Nanobody variants against a four helix bundle protein from Hallella

Target sequence: MTEYNAILEKSKRFAVRIVKLYRYLDKTKVPRALSDQILRSGTSIGANAAEAHLAPSSTDFYCKLGISLKEAKETEYWLYVLHGADFIDGRSYESINDDCVEILKILTAILKNRPNRTGKG

Starting nanobody, numbered sequentially along the chain: EVQLLESGGGLVQPGGSLRLSCAASGRDISGDVLAWFRQAPGKERELVSEIVGIGFTTYADSVKGRFTISRDNSKNTLYLQMNSLKPEDTAVYYCNADEELEPDGPIYWGQGTLVTVSS

Here is the predicted structure of the unmutated complex.
Amino acid sequence: MTEYNAILEKSKRFAVRIVKLYRYLDKTKVPRALSDQILRSGTSIGANAAEAHLAPSSTDFYCKLGISLKEAKETEYWLYVLHGADFIDGRSYESINDDCVEILKILTAILKNRPNRTGKG
Amino acid sequence: EVQLLESGGGLVQPGGSLRLSCAASGRDISGDVLAWFRQAPGKERELVSEIVGIGFTTYADSVKGRFTISRDNSKNTLYLQMNSLKPEDTAVYYCNADEELEPDGPIYWGQGTLVTVSS
């Protein structure tokens, strides 16, 4: 529960940061298809995490967070591509990517610690 | 504290050249969106040129082909090379740095350097 509240806060801040990155990239020669992809994936992390709050079951809760994890991994990939193609400098890449990696770690921990559905032990 | 200090302004004849410098202190500005603005007497401040990322540049139409923005990250300094100067380029020129990619990043302005182009 505390980890889920942390992910909600961090993913909202990250989504705002990704929108600012999108505006920054608009000032470069980056292909629009590429900037559109990171905008979608980076903002979807928090959107899916927020939907998990309204999940009708534990299974649906973890499914939504699984989608958030997938989007965070995709965002990490696009950050790598943007830096590797020289659209963002190393300092900016590390700063943004560190936020993304923190989100990845929290989501991974939540999903790894999912209670066993059979509960037999 | 972050400070931006412009230099290189002065009086020059039409057709002449000047090189403006903006030395930054207090932080590394290599990741910022850096720009030159100018304000002529009685006019609003206008964007002259901007350098973004690893060197993506833009220029106002009125200066394109005559002015070149650049920076030297090792000296933490922004430059504006102004060639083929015209009387309409007369203005106070301001250096600007924007930490656009950082959360809550501030915008910094220099004090300005006067460029006068006249016979």
């Amino acid at each position: 529960m505390t980890e889920y509240n942390a992910i909600l806060e961090k993913s909202k801040r990250f989504a705002v940061r990704i929108v600012k990155l999108y505006r920054y990239l608009d000032k470069t020669k980056v292909p629009r298809a590429l900037s559109d992809q990171i905008l979608r994936s980076g903002t979807s992390i928090g959107a899916n995490a927020a939907e998990a709050h309204l999940a009708p079951s534990s299974t649906d809760f973890y499914c939504k967070l699984g989608i958030s994890l997938k989007e965070a991994k995709e965002t990490e990939y696009w950050l790598y591509v943007l830096h590797g193609a020289d659209f963002i400098d190393g300092r900016s890449y590390e700063s943004i990517n560190d936020d993304c990696v923190e989100i990845l770690k929290i989501l991974t921990a939540i999903l790894k610690n999912r209670p066993n559905r059979t509960g037999k032990g | 504290e972050v400070q931006l200090l412009e230099s290189g302004g002065g009086l020059v004849q039409p057709g002449g050249s000047l090189r403006l410098s903006c030395a930054a202190s207090g932080r590394d500005i290599s990741g910022d969106v850096l720009a030159w603005f100018r304000q002529a007497p009685g006019k609003e401040r206008e964007l002259v040129s901007e350098i973004v990322g690893i060197g993506f540049t833009t220029y106002a139409d009125s200066v394109k082909g005559r002015f070149t923005i650049s920076r030297d990250n090792s000296k933490n300094t922004l430059y504006l090379q102004m060639n083929s100067l015209k009387p309409e380029d007369t203005a106070v020129y301001y250096c600007n740095a924007d930490e656009e990619l950082e959360p809550d990043g501030p915008i910094y302005w220099g004090q300005g350097t006067l460029v006068t182009v006249s016979s």

All structures and outcomes here come from computation, not from measurement.

Q: Is replacing L with R at position 101 and P with V at 103 predicted to give a better binder?

A: No, a worse one. Both positions lie in CDR3. Neither the starting nanobody nor this variant settles into a reliable pose, so contacts cannot explain the drop.

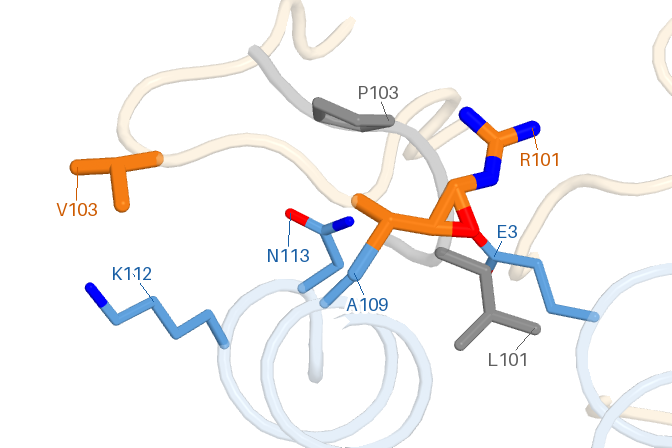
L101R and P103V near target E3, A109, K112 and N113, with the old binder overlaid on the new pose, old side chains gray, new ones orange and target residues blue. These views use one predicted model apiece and draw its polar contacts as dashes; the discussion ignores those that don't recur across predictions.

Q: Would I to V at position 54 and E to R at 100 hurt the modelled grip?

A: Yes, predicted binding weakens. The CDR2 side chain shrinks and the CDR3 charge reverses, but there is still no trustworthy pose to interpret.

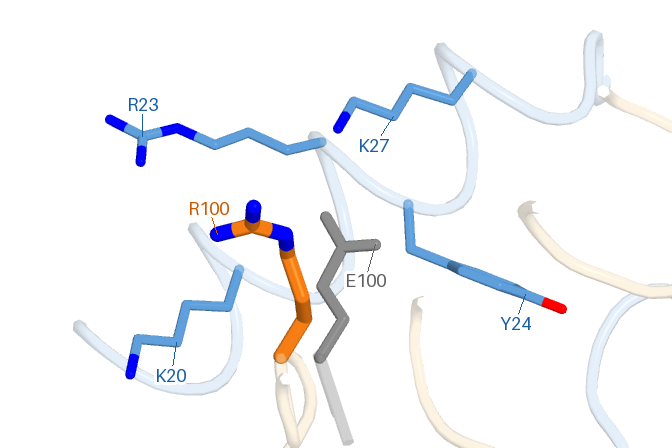
E100R near target K20, R23, Y24 and K27.

Q: Going by the predictions, would I regret E to Y at position 50 and E to D at 100?

A: Probably; expected binding gets worse. CDR2 trades an acid for an aromatic ring and a CDR3 acid shortens. The placement remains uncertain, leaving the cause open.

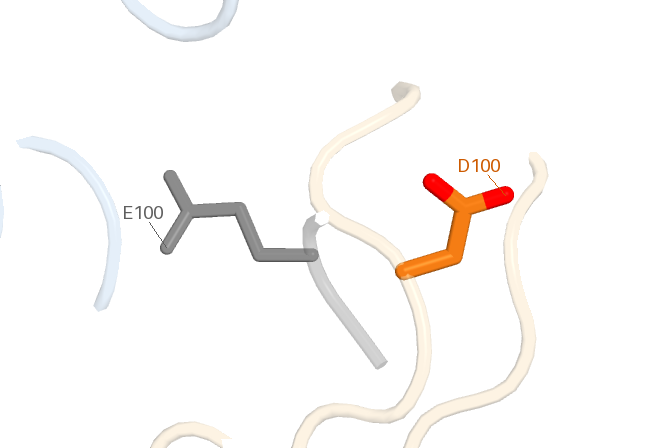
E100D, with the old binder overlaid on the new pose and no target residue near enough to draw.

Q: Up, down or flat: predicted binding after D to S at position 28 and I to V at 29?

A: Up, and this variant becomes the current lead. A credible pose appears, with CDR3 against target R17, L21 and Y24 and CDR2 against target K27, T28 and K29. Neither new residue touches the target consistently, so the benefit may be indirect, perhaps through the shape of their loop, CDR1.

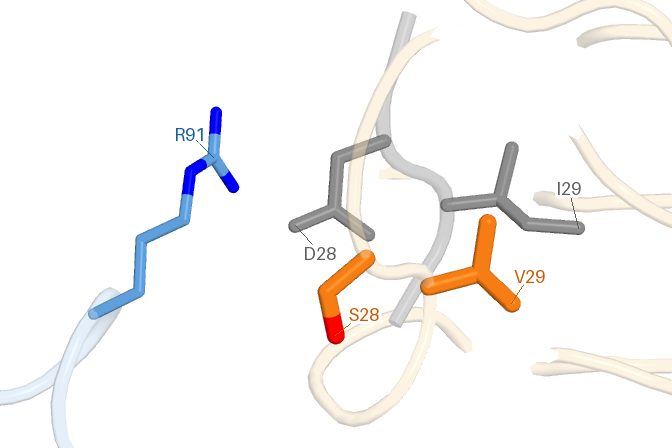
D28S and I29V near target R91.

Q: Should T to S at position 58 and E to P at 100 yield a better predicted binder?

A: No, a roughly equivalent one, so the current lead stays. Position 58 in CDR2 has no lasting contact either way. E100 rests on target Y24 and forms a salt bridge with K27, whereas proline only grazes K20 and Y24. Binder S30 also loses its hydrogen bond to target D89. New contacts may compensate: the binder's G53 backbone bonds to Y24, and its L101 meets I96.

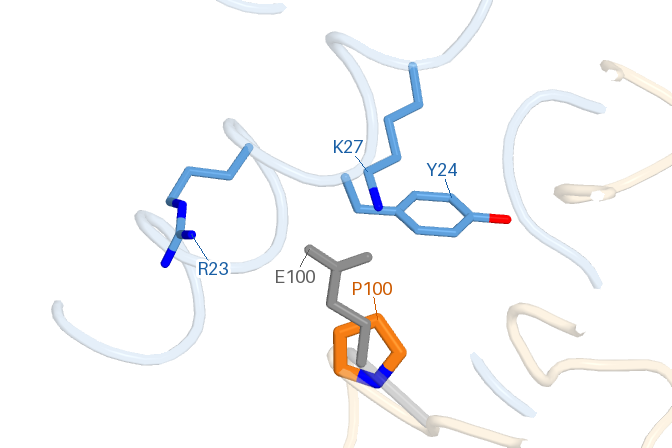
E100P near target R23, Y24 and K27.

Q: Are E to M at position 100 and L to E at 101 expected to hurt the grip?

A: Yes, severely, and the modelled pose becomes unreliable. In the current lead, L101 lies against target L21 and Y24 while its backbone hydrogen bonds to R17. A charge would suit that hydrophobic patch poorly, although the simultaneous loss of the E100 salt bridge could contribute.

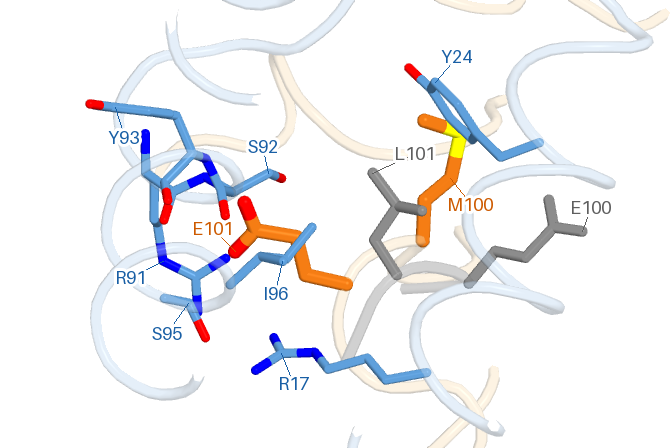
E100M and L101E overlaid on the earlier pose, near target R17, Y24, S92 and I96.

Q: Is V to T at position 52 with P to R at 103 something I would regret?

A: Probably; predicted binding falls and the pose is no longer dependable. Binder V52 sits against target Y24 and K27, and binder P103 against R17. Threonine brings a hydroxyl into a nonpolar contact, while arginine puts positive charge beside another arginine. Either could be responsible.

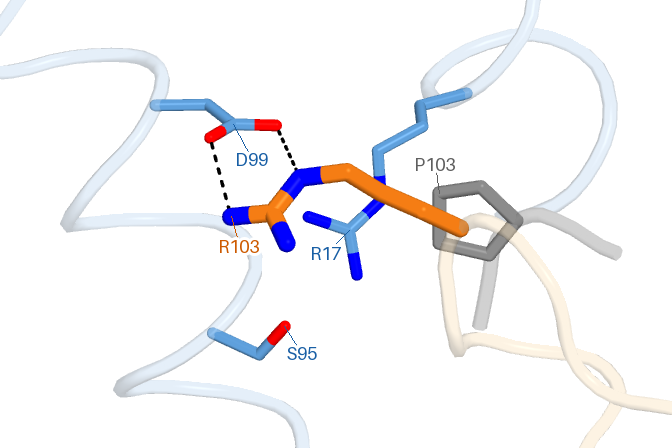
P103R near target R17, S95 and D99.

Q: Does modelled binding go up, down or stay flat after S to A at position 30 and F to M at 56?

A: It stays about flat. Alanine lacks the hydroxyl that bonds S30 to target D89, and the binder's G31 backbone lets go of D89 too. F56 lies on target T28 and K29, while methionine shifts to K27 and T28. The D89 bonds appear dispensable here, and the current lead is kept.

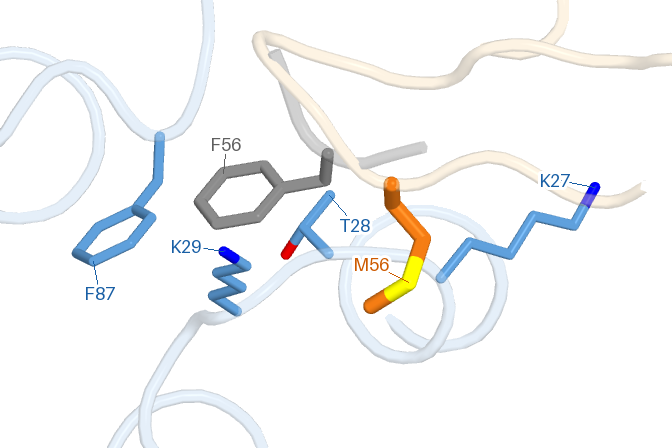
F56M near target K27, T28, K29 and F87.

Q: Would G to E at position 31 and V to L at 33 give me a better predicted binder?

A: No, a far worse one, with no reliable pose. In CDR1, the G31 backbone bonds to target D89 and V33 rests against target Y24. Both replacements add bulk, and glutamate brings an acid toward an acid, so crowding and repulsion are both plausible.

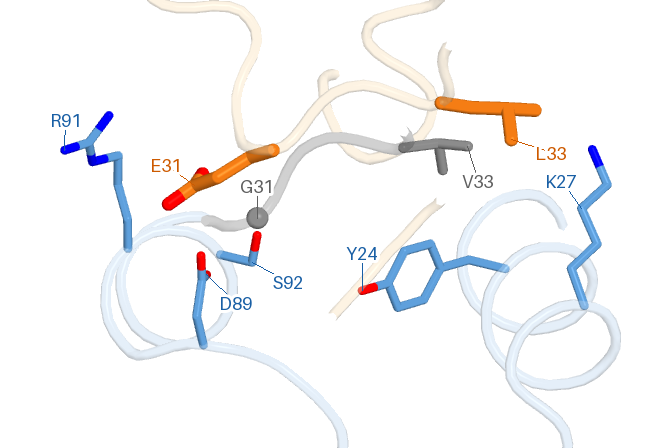
G31E and V33L near target Y24, K27, D89, R91 and S92.

Q: Would S to L at position 30, L to D at 101 and P to D at 103 loosen the modelled grip?

A: Yes, greatly, and no convincing pose remains. Leucine cannot make the S30 bond to target D89, though an earlier variant tolerates that loss. Suspicion falls more on the aspartates, which replace nonpolar side chains lying against target L21, Y24 and R17.

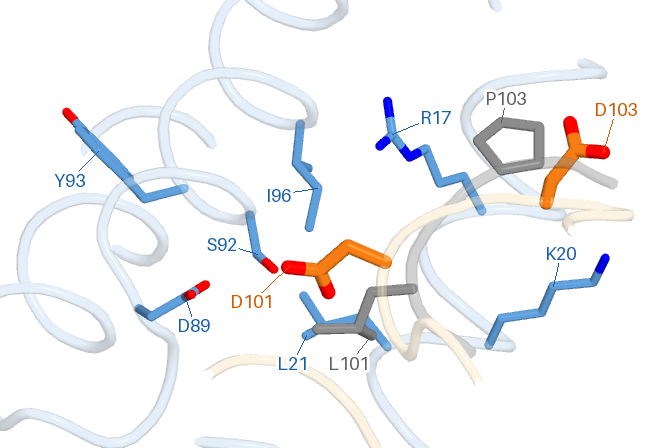
L101D and P103D overlaid on the earlier pose, near target R17, K20, L21 and I96.

Q: Might I regret R to K at position 27, F to W at 56 and E to D at 99?

A: Not really; predicted binding is about unchanged, and the current lead stands. Binder position 27 keeps a positive charge near target R91, and position 99 keeps its salt bridge to that arginine. Tryptophan retains the contacts with target T28 and K29 and reaches F87, without an overall gain.

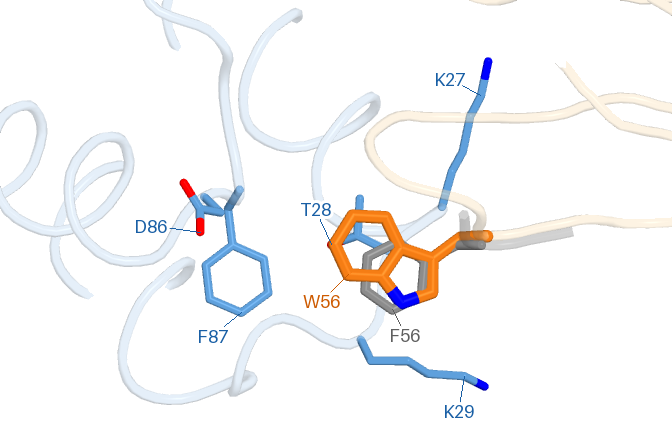
F56W near target K27, T28, K29, D86 and F87.

Q: Up, down or flat: expected binding after I to K at position 54, E to P at 100 and E to Q at 102?

A: Sharply up, and all three enter the current lead. Position 54 only brushes target D86, before and after. Proline again gives up the K27 salt bridge for light contact with K20 and Y24. E102 has a salt bridge to target R17 and a hydrogen bond to S95, whereas Q102 lies against R91. Binder V52 gains target T28, and both CDR1 bonds to D89 disappear. These contacts do not readily explain the gain. The variant is more positively charged, but no single replacement can be credited.

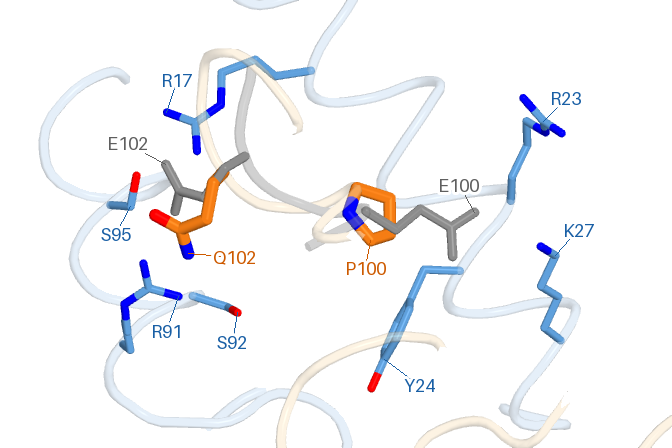
E100P and E102Q near target R17, Y24, K27, R91 and S95.

Q: Do L to I at position 101 and D to G at 104 make a better binder in the model?

A: No, a much worse one, whose placement is uncertain. L101 now fits against target L21, Y24 and S92. Isoleucine is similarly hydrophobic but branches nearer the backbone, which may spoil that fit. Binder D104 hardly reaches target R13, though glycine could loosen CDR3.

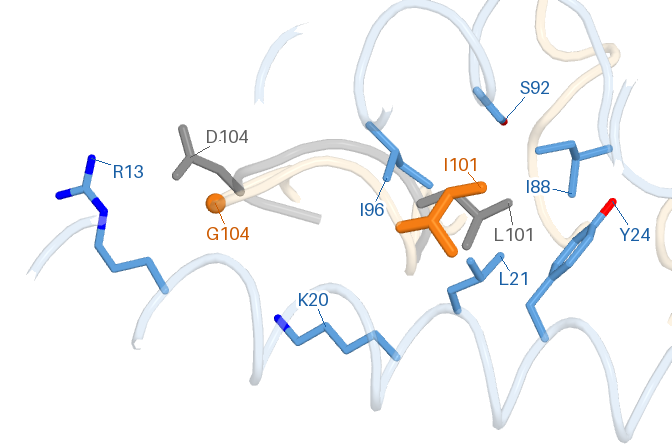
L101I and D104G near target R13, L21, Y24, S92 and I96.

Q: Would E to A at position 50, F to L at 56 and L to I at 101 hurt predicted binding?

A: Yes, badly, again leaving no dependable pose. Alanine removes the E50 salt bridge and packing with target K27, and leucine replaces the ring on target T28 and K29. Isoleucine at 101 is common to this drop and the previous one, making it a suspect, though it is never tested alone.

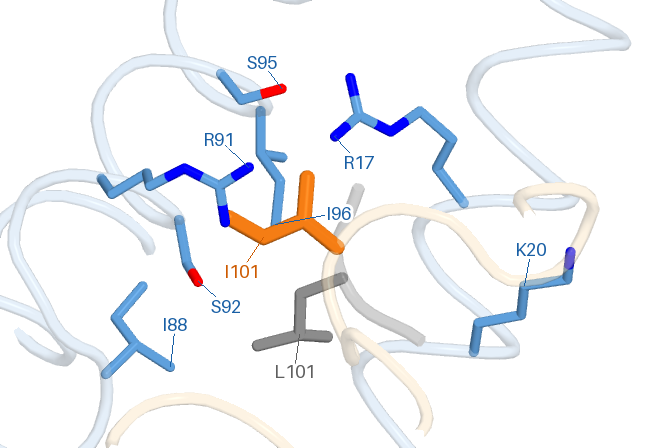
L101I overlaid on the earlier pose, near target R17, K20, I88, S92 and I96.

Q: Would I regret F to Y at position 56 and P to G at 106?

A: No, predicted binding improves, and this becomes the current lead. Tyrosine keeps the ring against target T28 and K29, while binder V52 loses T28. Position 106 in CDR3 makes no consistent contact as either residue. The hydroxyl may suit this polar target loop, or glycine may let CDR3 relax; the contacts do not say.

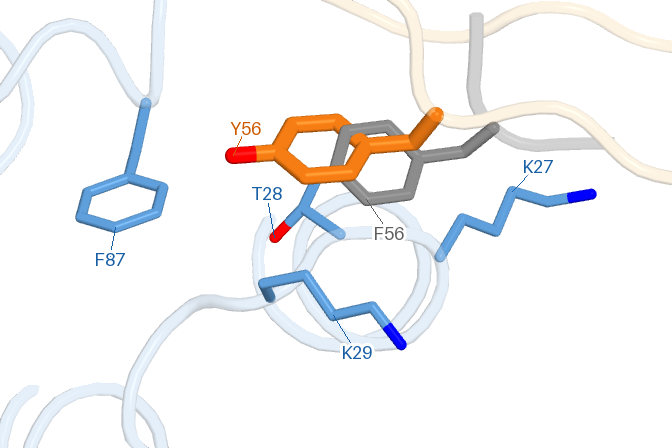
F56Y near target K27, T28, K29 and F87.

Q: Up, down or flat: predicted binding after Q to E at position 102 and G to P at 106?

A: Far down. Glutamate keeps the hydrogen bond Q102 now makes to target S95, but trades packing on R91 for a salt bridge with R17. Position 106 still has no stable contact. The drop exceeds the gain made when P106 was replaced, hinting that neutral glutamine matters, although the two changes are not separated.

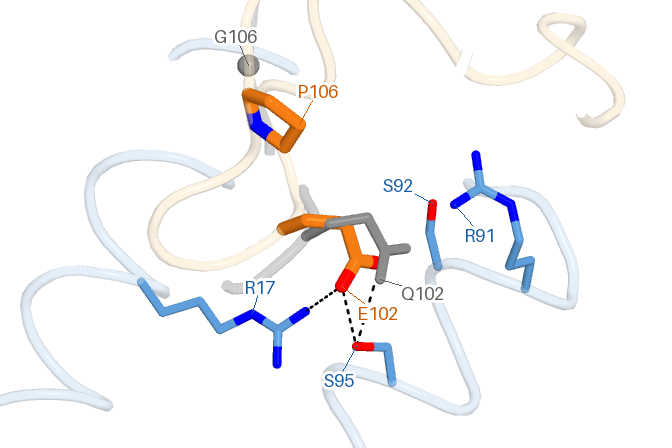
Q102E and G106P near target R17, R91, S92 and S95.

The best design overall carries S28, V29, K54, Y56, P100, Q102 and G106. It is predicted to bind far better than the start, with moderate confidence in its interface.

Final nanobody: EVQLLESGGGLVQPGGSLRLSCAASGRSVSGDVLAWFRQAPGKERELVSEIVGKGYTTYADSVKGRFTISRDNSKNTLYLQMNSLKPEDTAVYYCNADEPLQPDGGIYWGQGTLVTVSS

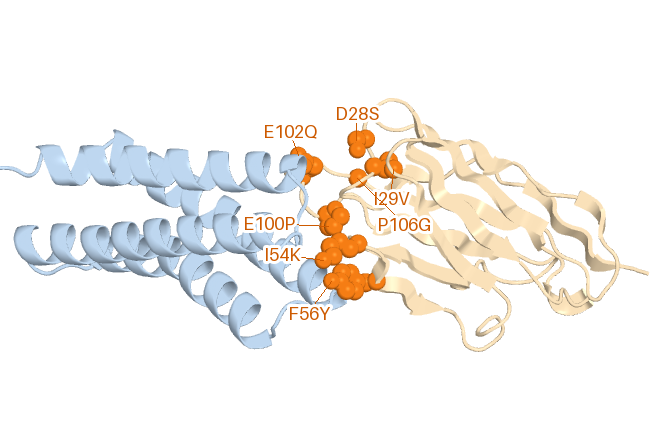
The final complex, with the target pale blue, the binder pale orange and side chains that differ from the start as orange spheres.

The predictions favor nonpolar side chains around target Y24: binder V33, V52, P100 and especially L101, which also meets target L21 and S92 and bonds to R17 through its backbone. They favor proline at 103 against R17, neutral glutamine at 102 by R91 and S95, and tyrosine at 56 on T28 and K29, where other large side chains seem tolerated. Binder acids at 50 and 99 pair with target K27 and R91. Binder S30 and G31 bond to D89 in the final model, though those bonds appear optional.

The predictions discourage charge or isoleucine at 101, charge at 103, threonine at 52 and added bulk at 31 and 33, with the caution that each was tested alongside other replacements. On this target, an extra salt bridge does not guarantee better predicted binding.